The target is the disease resistance R13L4/SHOC-2-like LRR domain-containing protein from Ecdysozoa.

Target sequence: MGANKLTSLPSVIDRLQKLEIFYLGGNQITSVPESLGNLLNLTYLALCDNKLETLPTSFGNLSKLRTLSLHNNQIKVLPVEIVTLQNLDNLSLRNNPLVTRFVNNVQFIPPSLKELAARVVRISLEEDSYLEKVPPILHRYLRSATTCVNPKCKGVYFEARAEHVKFTDFCGKFRIPLLQYLCSPHCTTSDPAVAITSESETEEEPQPSSSRMQRVLLG

Starting nanobody, numbered sequentially along the chain: QVQLQESGGGLVQPGGSLRLSCAASGDISSINQVGWYRQAPGHQRELVAVKTRSGSESYTESVKGRFTISRDNARKMVYLQMNSLKPEDTAVYYCNALSYLVSDGTVRQNLYWGQGTQVTVSS

Predicted complex (target, then binder):
């Protein structure tokens, strides 16, 4: 229940599907299972005063959620899927190490040959076609593809994904850091600034390479 | 803009099956979440199933194991396969879709609803 010694939640928590109010504050929880997103009747979820570092993307399924308390945790970014919570009125985030900017941030491990081939299959063939043409041992893998969040890209990824953080106003909060995954470092959901009229001055120091990820400075 | 139109509803015997289809028009590449809701007479509209871009599926308890939501982006279709139908599944079923585009500073969201299709399971 509340203030206790819990360190994790079991995946069978989704058996509590009638639950409307779930208070898990004041524990030592470090992670929340994806199956919490199956509690579709939740209107109030308190996870405050724990040791959470992230939230599962399935929280976007909690369409009835009106209150989400996450204060006093270890959260640095929220999954972009949190924006799908159309009924969310109250979001508590205070006392978390939320990143304030994302600098030198894209590090990408190139996809394996297997993943490259699988991306071509998933982009080029519909499911009924590739299920006929590809050995059954690969069907589960091919079905695991995730569509890139960029609406103009139409790409897919499996394990090799680029990270991108957007700072978005949401639920009465400003500059919430939202983590998105992209199929490659060159894929982006941002439009360039329109008002760039001149680059008459060059920076004295060159920008670091994008070949490694660095933590954003906390402001 | 996205427009949604359901089809595939009808009258079915208990224990039967139906497959609902939801045709989307417009640019569906920005759709991040799809779902099915239902509304029986005298009741509030309730969530039946939802599926995210990452493939995470969630179902209300009364349909879990019997209903399956799926999405075909190439054909611009969302489906609800309904098996082992019961009289309490009788309702108008609505397809919905949620798009969002996240930018620095703002998020743009659009929630789209279909017009509904009637499913009747005779007792």
């Amino acid at each position: 229940m509340g203030a206790n010694k819990l360190t994790s939640l079991p995946s069978v928590i989704d058996r509590l599907q009638k639950l409307e109010i779930f208070y898990l504050g004041g524990n030592q929880i470090t992670s929340v299972p994806e199956s919490l997103g199956n509690l579709l009747n939740l209107t109030y979820l308190a996870l405050c005063d724990n040791k959470l570092e992230t939230l599962p993307t399935s929280f976007g399924n909690l369409s009835k959620l009106r209150t989400l308390s996450l204060h006093n945790n270890q959260i640095k970014v929220l999954p972009v899927e949190i924006v799908t919570l159309q009924n969310l009125d109250n979001l508590s985030l205070r006392n978390n190490p939320l990143v304030t900017r994302f600098v030198n941030n894209v590090q990408f491990i190139p996809p394996s040959l297997k993943e490259l081939a699988a991306r071509v299959v998933r982009i080029s063939l519909e499911e009924d076609s590739y299920l006929e043409k590809v050995p059954p041992i690969l069907h589960r893998y091919l079905r695991s593809a995730t569509t890139c969040v960029n609406p103009k890209c139409k790409g897919v990824y499996f394990e090799a994904r680029a990270e991108h953080v957007k700072f978005t106003d949401f639920c009465g909060k400003f500059r919430i850091p939202l983590l998105q995954y992209l199929c490659s470092p060159h894929c982006t959901t941002s439009d360039p600034a329109v008002a760039i009229t001149s680059e008459s001055e060059t920076e004295e120091e060159p920008q670091p390479s994008s070949s490694r990820m660095q933590r954003v400075l906390l402001g | 803009q996205v427009q949604l139109q359901e089809s595939g509803g009808g009258l079915v015997q208990p224990g039967g099956s139906l497959r609902l289809s939801c045709a989307a028009s417009g640019d569906i590449s920005s759709i991040n979440q799809v779902g099915w809701y239902r509304q029986a007479p005298g009741h509030q509209r309730e969530l039946v199933a939802v599926k995210t871009r990452s493939g995470s599926e969630s179902y209300t308890e009364s349909v879990k194991g019997r209903f399956t939501i799926s999405r075909d982006n190439a054909r611009k279709m969302v489906y609800l396969q309904m098996n082992s139908l019961k009289p309490e599944d009788t309702a108008v079923y609505y397809c919905n879709a949620l798009s969002y585009l996240v930018s620095d500073g703002t998020v743009r969201q659009n929630l789209y609803w279909g017009q509904g299709t009637q499913v009747t399971v005779s007792s």

All structures and binding effects here were computed, and none were measured.

Round 1 combined T52R in the binder's CDR2 with Y100F and V102I in CDR3, and computed binding dropped sharply. In the parent, Y100 rested against target V80, V83 and T84, V102 spanned that helix and the strand carrying K166 and T168, and T52 only grazed target N61. The variant could not be placed reliably, so its contacts could not identify a culprit.

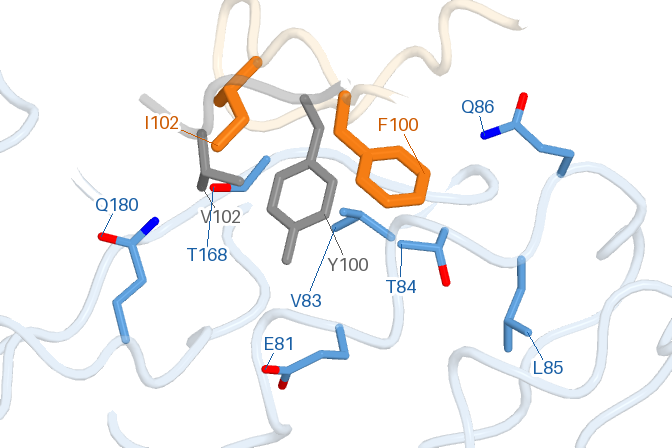
V102I and Y100F overlaid on the parent's pose near target V83, T84 and T168, with old side chains gray, new ones orange and target residues blue. Throughout, dashed lines are the polar contacts of just the one model drawn; the text counts only contacts that most of the models share.

Round 2 put D104E, G105D and T106S into CDR3, which the calculation strongly disfavored. D104 had hydrogen-bonded to the target F167 backbone, G105 had paired backbone to backbone with target F167 and D169, and T106 had made little contact. Replacing a flexible glycine may have disturbed that pairing, but no dependable pose emerged to check this.

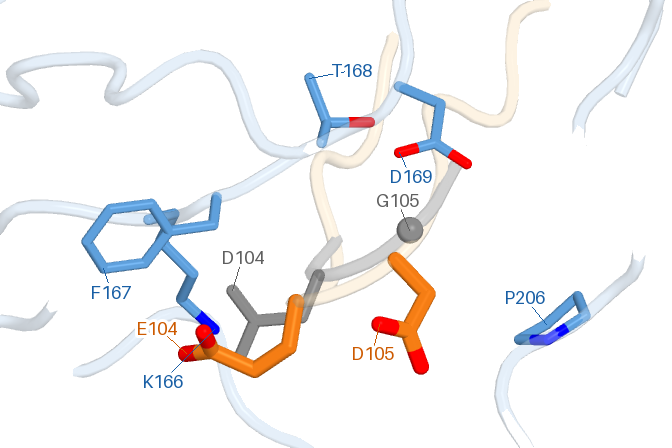
G105D and D104E beside target K166, F167, T168 and D169.

With S30A, S56Y and S58T in round 3, the modelled interaction got much weaker. Binder S30 had been peripheral, whereas in CDR2, S56 had hydrogen-bonded to target N61, and S58 to target N38, N61 and the G37 backbone. Larger side chains might have crowded this patch, though the variant's position was too uncertain to tell.

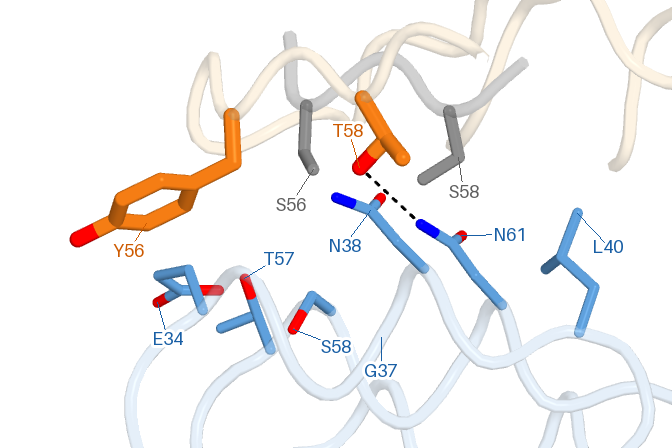
Binder S58T and S56Y near target G37, N38, L40 and N61.

Round 4 paired Q33R with V102I, and computed binding went up, making this the new parent. In CDR1, R33 kept glutamine's hydrogen bond to the target G60 backbone and added bonds to the T84 backbone and Q86. I102 stayed against target K166 and T168 but left V80 and V83, and CDR3 lost hydrogen bonds to target F167 and T168. Arginine's reach plausibly outweighed those losses, although this round did not separate the mutations.

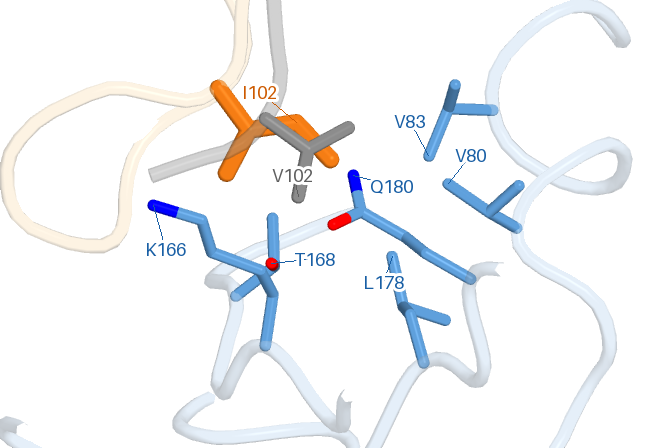
V102I among target V80, V83, K166 and T168.

The round 5 variant, S30Y with R53D and L111Y, was predicted to bind far more weakly. In CDR2, R53 had lain against target T147 and hydrogen-bonded to the C148 backbone, while D53 sat near target E81, suggesting charge repulsion. Y30 found no lasting partner. Y111 engaged target Q86, but binder R33 and L98 lost their contacts with it, so competition for Q86 was another possible cause.

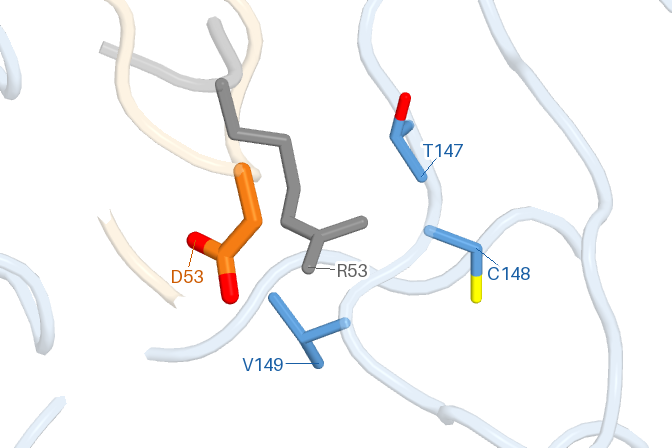
R53D beside target T147, C148 and V149.

D104S alone, in round 6, left computed binding about the same and was not kept. The pose shifted, but neither side chain held a steady target contact from this CDR3 position.

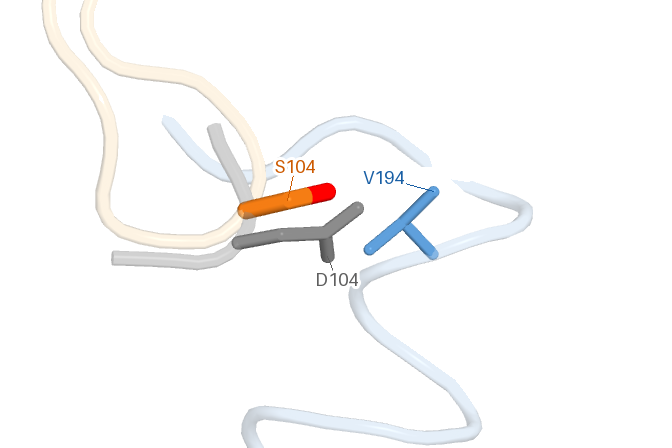
D104S with target V194.

Round 7 introduced R33N, G105D and L111N, and the modelled interaction weakened greatly. N33 still hydrogen-bonded to target G60 and T84 but no longer to Q86. D105 lost glycine's backbone bond to target D169, while binder position 111 remained marginal. Either lost bond could have contributed.

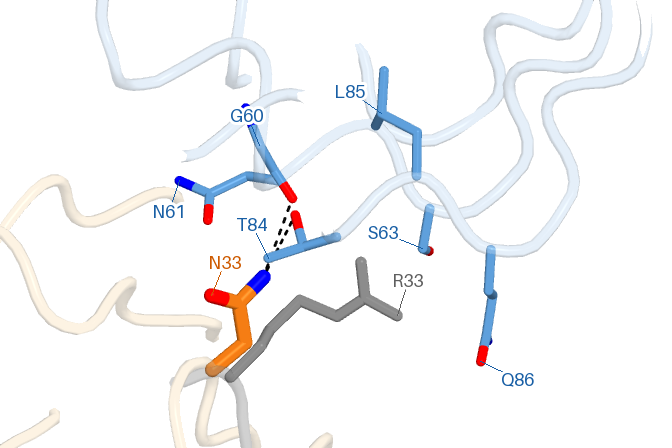
R33N near target G60, T84 and Q86.

In round 8, S56R by itself sent computed binding steeply down. The parent's small CDR2 serine had nestled against target S58, and the mutant had no reliable pose. As with the earlier tyrosine, too much bulk was a reasonable inference.

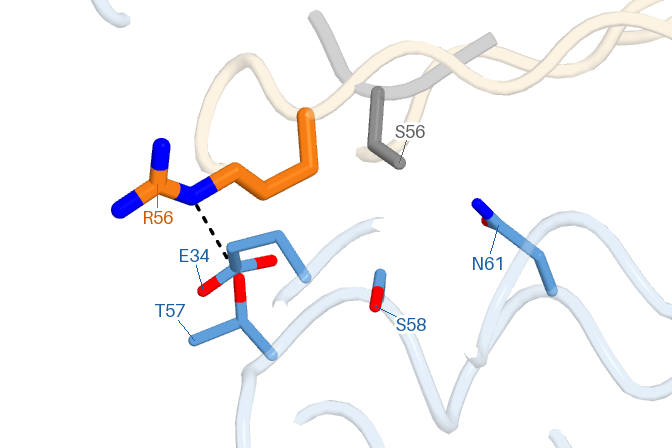
S56R near target E34, T57, S58 and N61.

Round 9 tested Y59S with G105M. Predicted binding hardly moved, and the parent stayed. Binder position 59 only skimmed the target either way, while M105 exchanged the backbone bond to target D169 for contact with R212. CDR3 gained backbone hydrogen bonds to target T168 as binder S58 lost its bonds to target G37 and N61, so gains and losses may have cancelled.

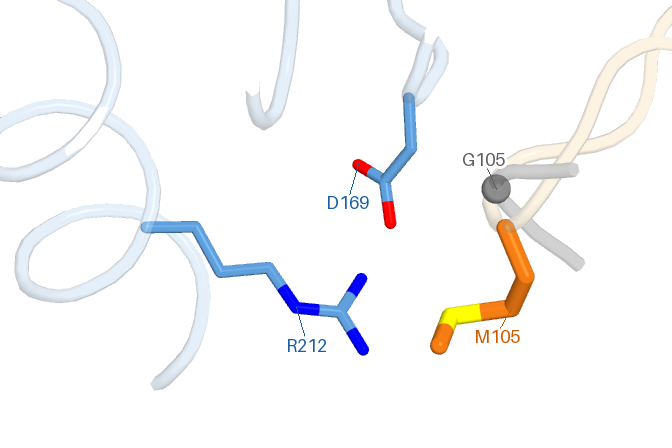
G105M near target D169 and R212, with the parent overlaid on the new pose.

Round 10 made R33N alone, and the binder was predicted to bind more weakly. Asparagine kept the bond to the target G60 backbone and leaned on T84, but lost the hydrogen bonds to T84 and Q86. This isolated the value of R33, probably because a short side chain could not span those partners.

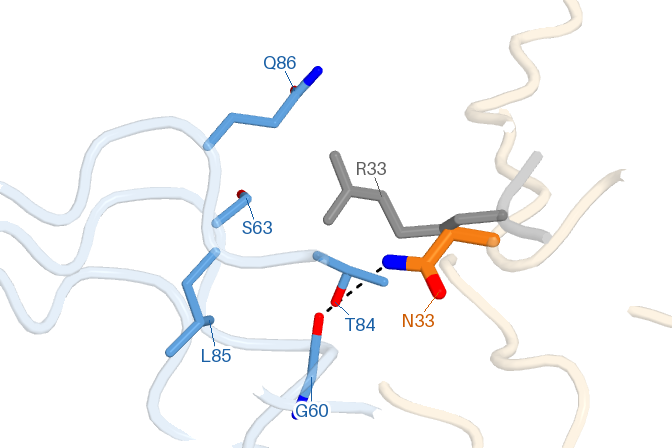
R33N with target G60, S63, T84 and Q86.

S58A in round 11 was favored by the calculation and carried forward. Alanine gave up serine's hydrogen bonds to target G37, N38 and N61, yet fitted against N38, L40 and N61, and binder Q109 settled against target Q86. Burying a hydroxyl costs its interactions with water, and the serine's bonds may not have repaid that cost.

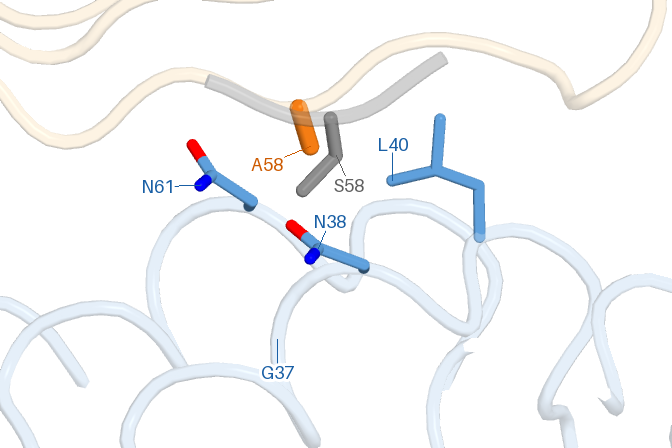
Binder S58A among target G37, N38, L40 and N61.

Round 12 brought T52L, G105T and T106Y. The modelled interaction got stronger, and all three entered the parent. Leucine extended the CDR2 contact from target G60 to N61. T105 lost the backbone bond to target D169, but the backbones of Y106 and S103 now bonded to target T168. Binder V107 also met target F170, and binder S56 bonded to target N61. Improved fit in either loop could have explained the gain.

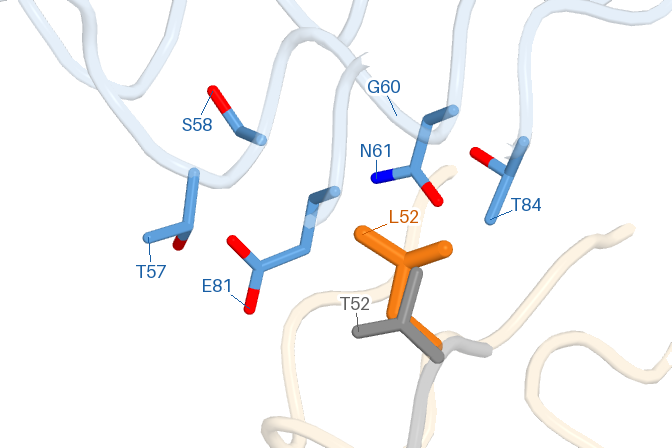
T52L near target T57, S58, G60 and N61.

Computed binding fell a long way with V50E in round 13. Both side chains lay against target N61, so the contacts alone did not explain it. A likely cost was burying a charge where CDR2 had offered a nonpolar surface.

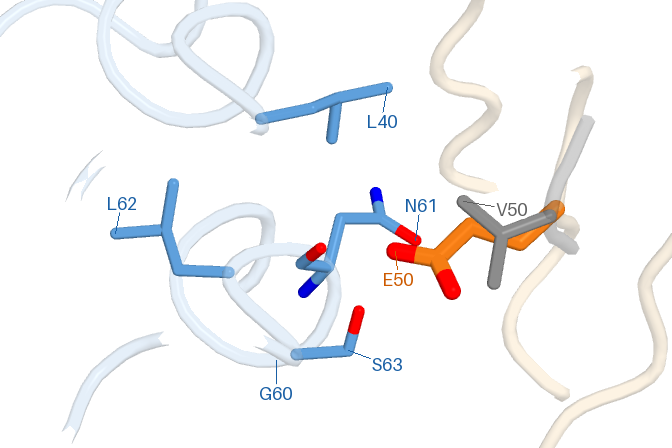
V50E beside target L40, G60, N61 and S63.

Round 14, T105H, made no real difference to predicted binding and was not adopted. Like threonine, histidine only brushed target T168 and D169, adding a glancing contact with E201. This side chain appeared to contribute little.

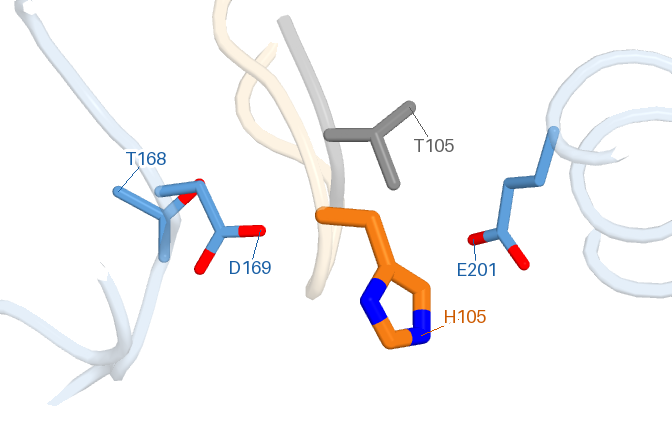
T105H near target T168, D169 and E201.

R33K and R53D together, in round 15, left the modelled interaction roughly level, so the parent was retained. Lysine reproduced arginine's hydrogen bonds and also reached target S63. D53 paired its backbone with target T147, which binder N73 also bonded, while binder K64 lost its salt bridge to target D14. Aspartate was tolerated in this setting, which cautioned against blaming it alone for round 5.

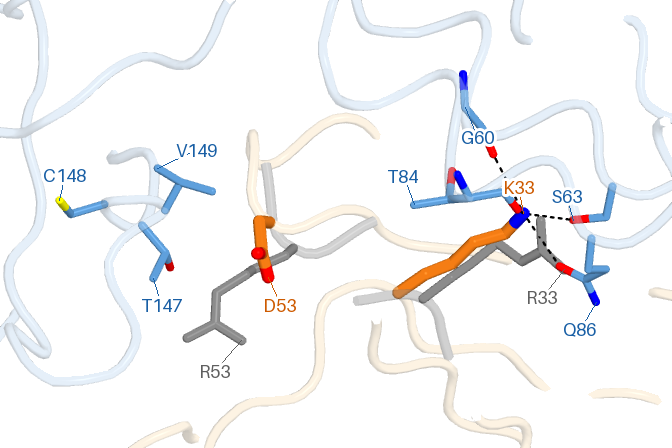
R33K and R53D with target G60, S63, T84, Q86 and T147.

Round 16 combined R33Q with S103L, and computed binding went down. Q33 held the target G60 backbone but lost T84 and Q86. L103 preserved the backbone bond to target T168 and added contact with D191. The decline fitted the earlier cost of shortening binder residue 33, though S103L was not tested separately.

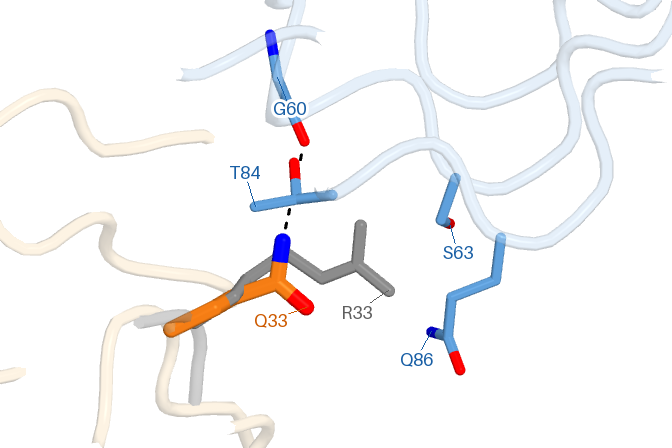
R33Q beside target G60, S63, T84 and Q86.

The best design came from round 12. It carried Q33R, T52L, S58A, V102I, G105T and T106Y, had a confidently modelled interface, and was predicted to bind far more tightly than the start.

Final sequence: QVQLQESGGGLVQPGGSLRLSCAASGDISSINRVGWYRQAPGHQRELVAVKLRSGSEAYTESVKGRFTISRDNARKMVYLQMNSLKPEDTAVYYCNALSYLISDTYVRQNLYWGQGTQVTVSS

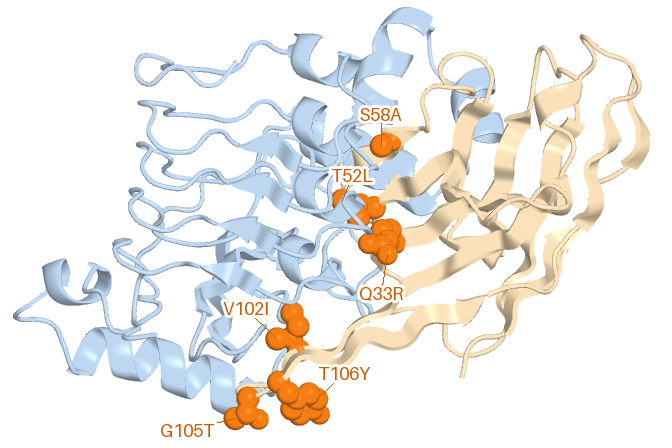
The final complex, with the target pale blue, the binder pale orange and side chains that differ from the start as orange spheres.

Against this target, the predictions favored a long, positively charged hydrogen-bond donor at binder position 33, reaching target Q86 and the G60 and T84 backbones. Arginine did this, as did lysine alongside R53D. Around target L40 and N61, they favored a close, mostly nonpolar CDR2 surface, with valine at 50, small residues at 56 and 58, and leucine at 52 as part of a combined change.

In CDR3, the favored design laid hydrophobic L98, Y100, I102 and V107 across the target's V80, V83 and T84 patch and nearby K166, T168 and F170, with backbone bonds from binder 103 and 106 to target T168. Binder R53 against target T147 and binder K64 paired with target D14 also remained, though none of these contacts was tested in isolation. Binder positions 104 and 105 tolerated some variation.

The calculations argued against shorter amides at 33, glutamate at 50 and bulk at 56. Aspartate at 105 also deserved caution, although it was only ever disfavored in combination with other mutations.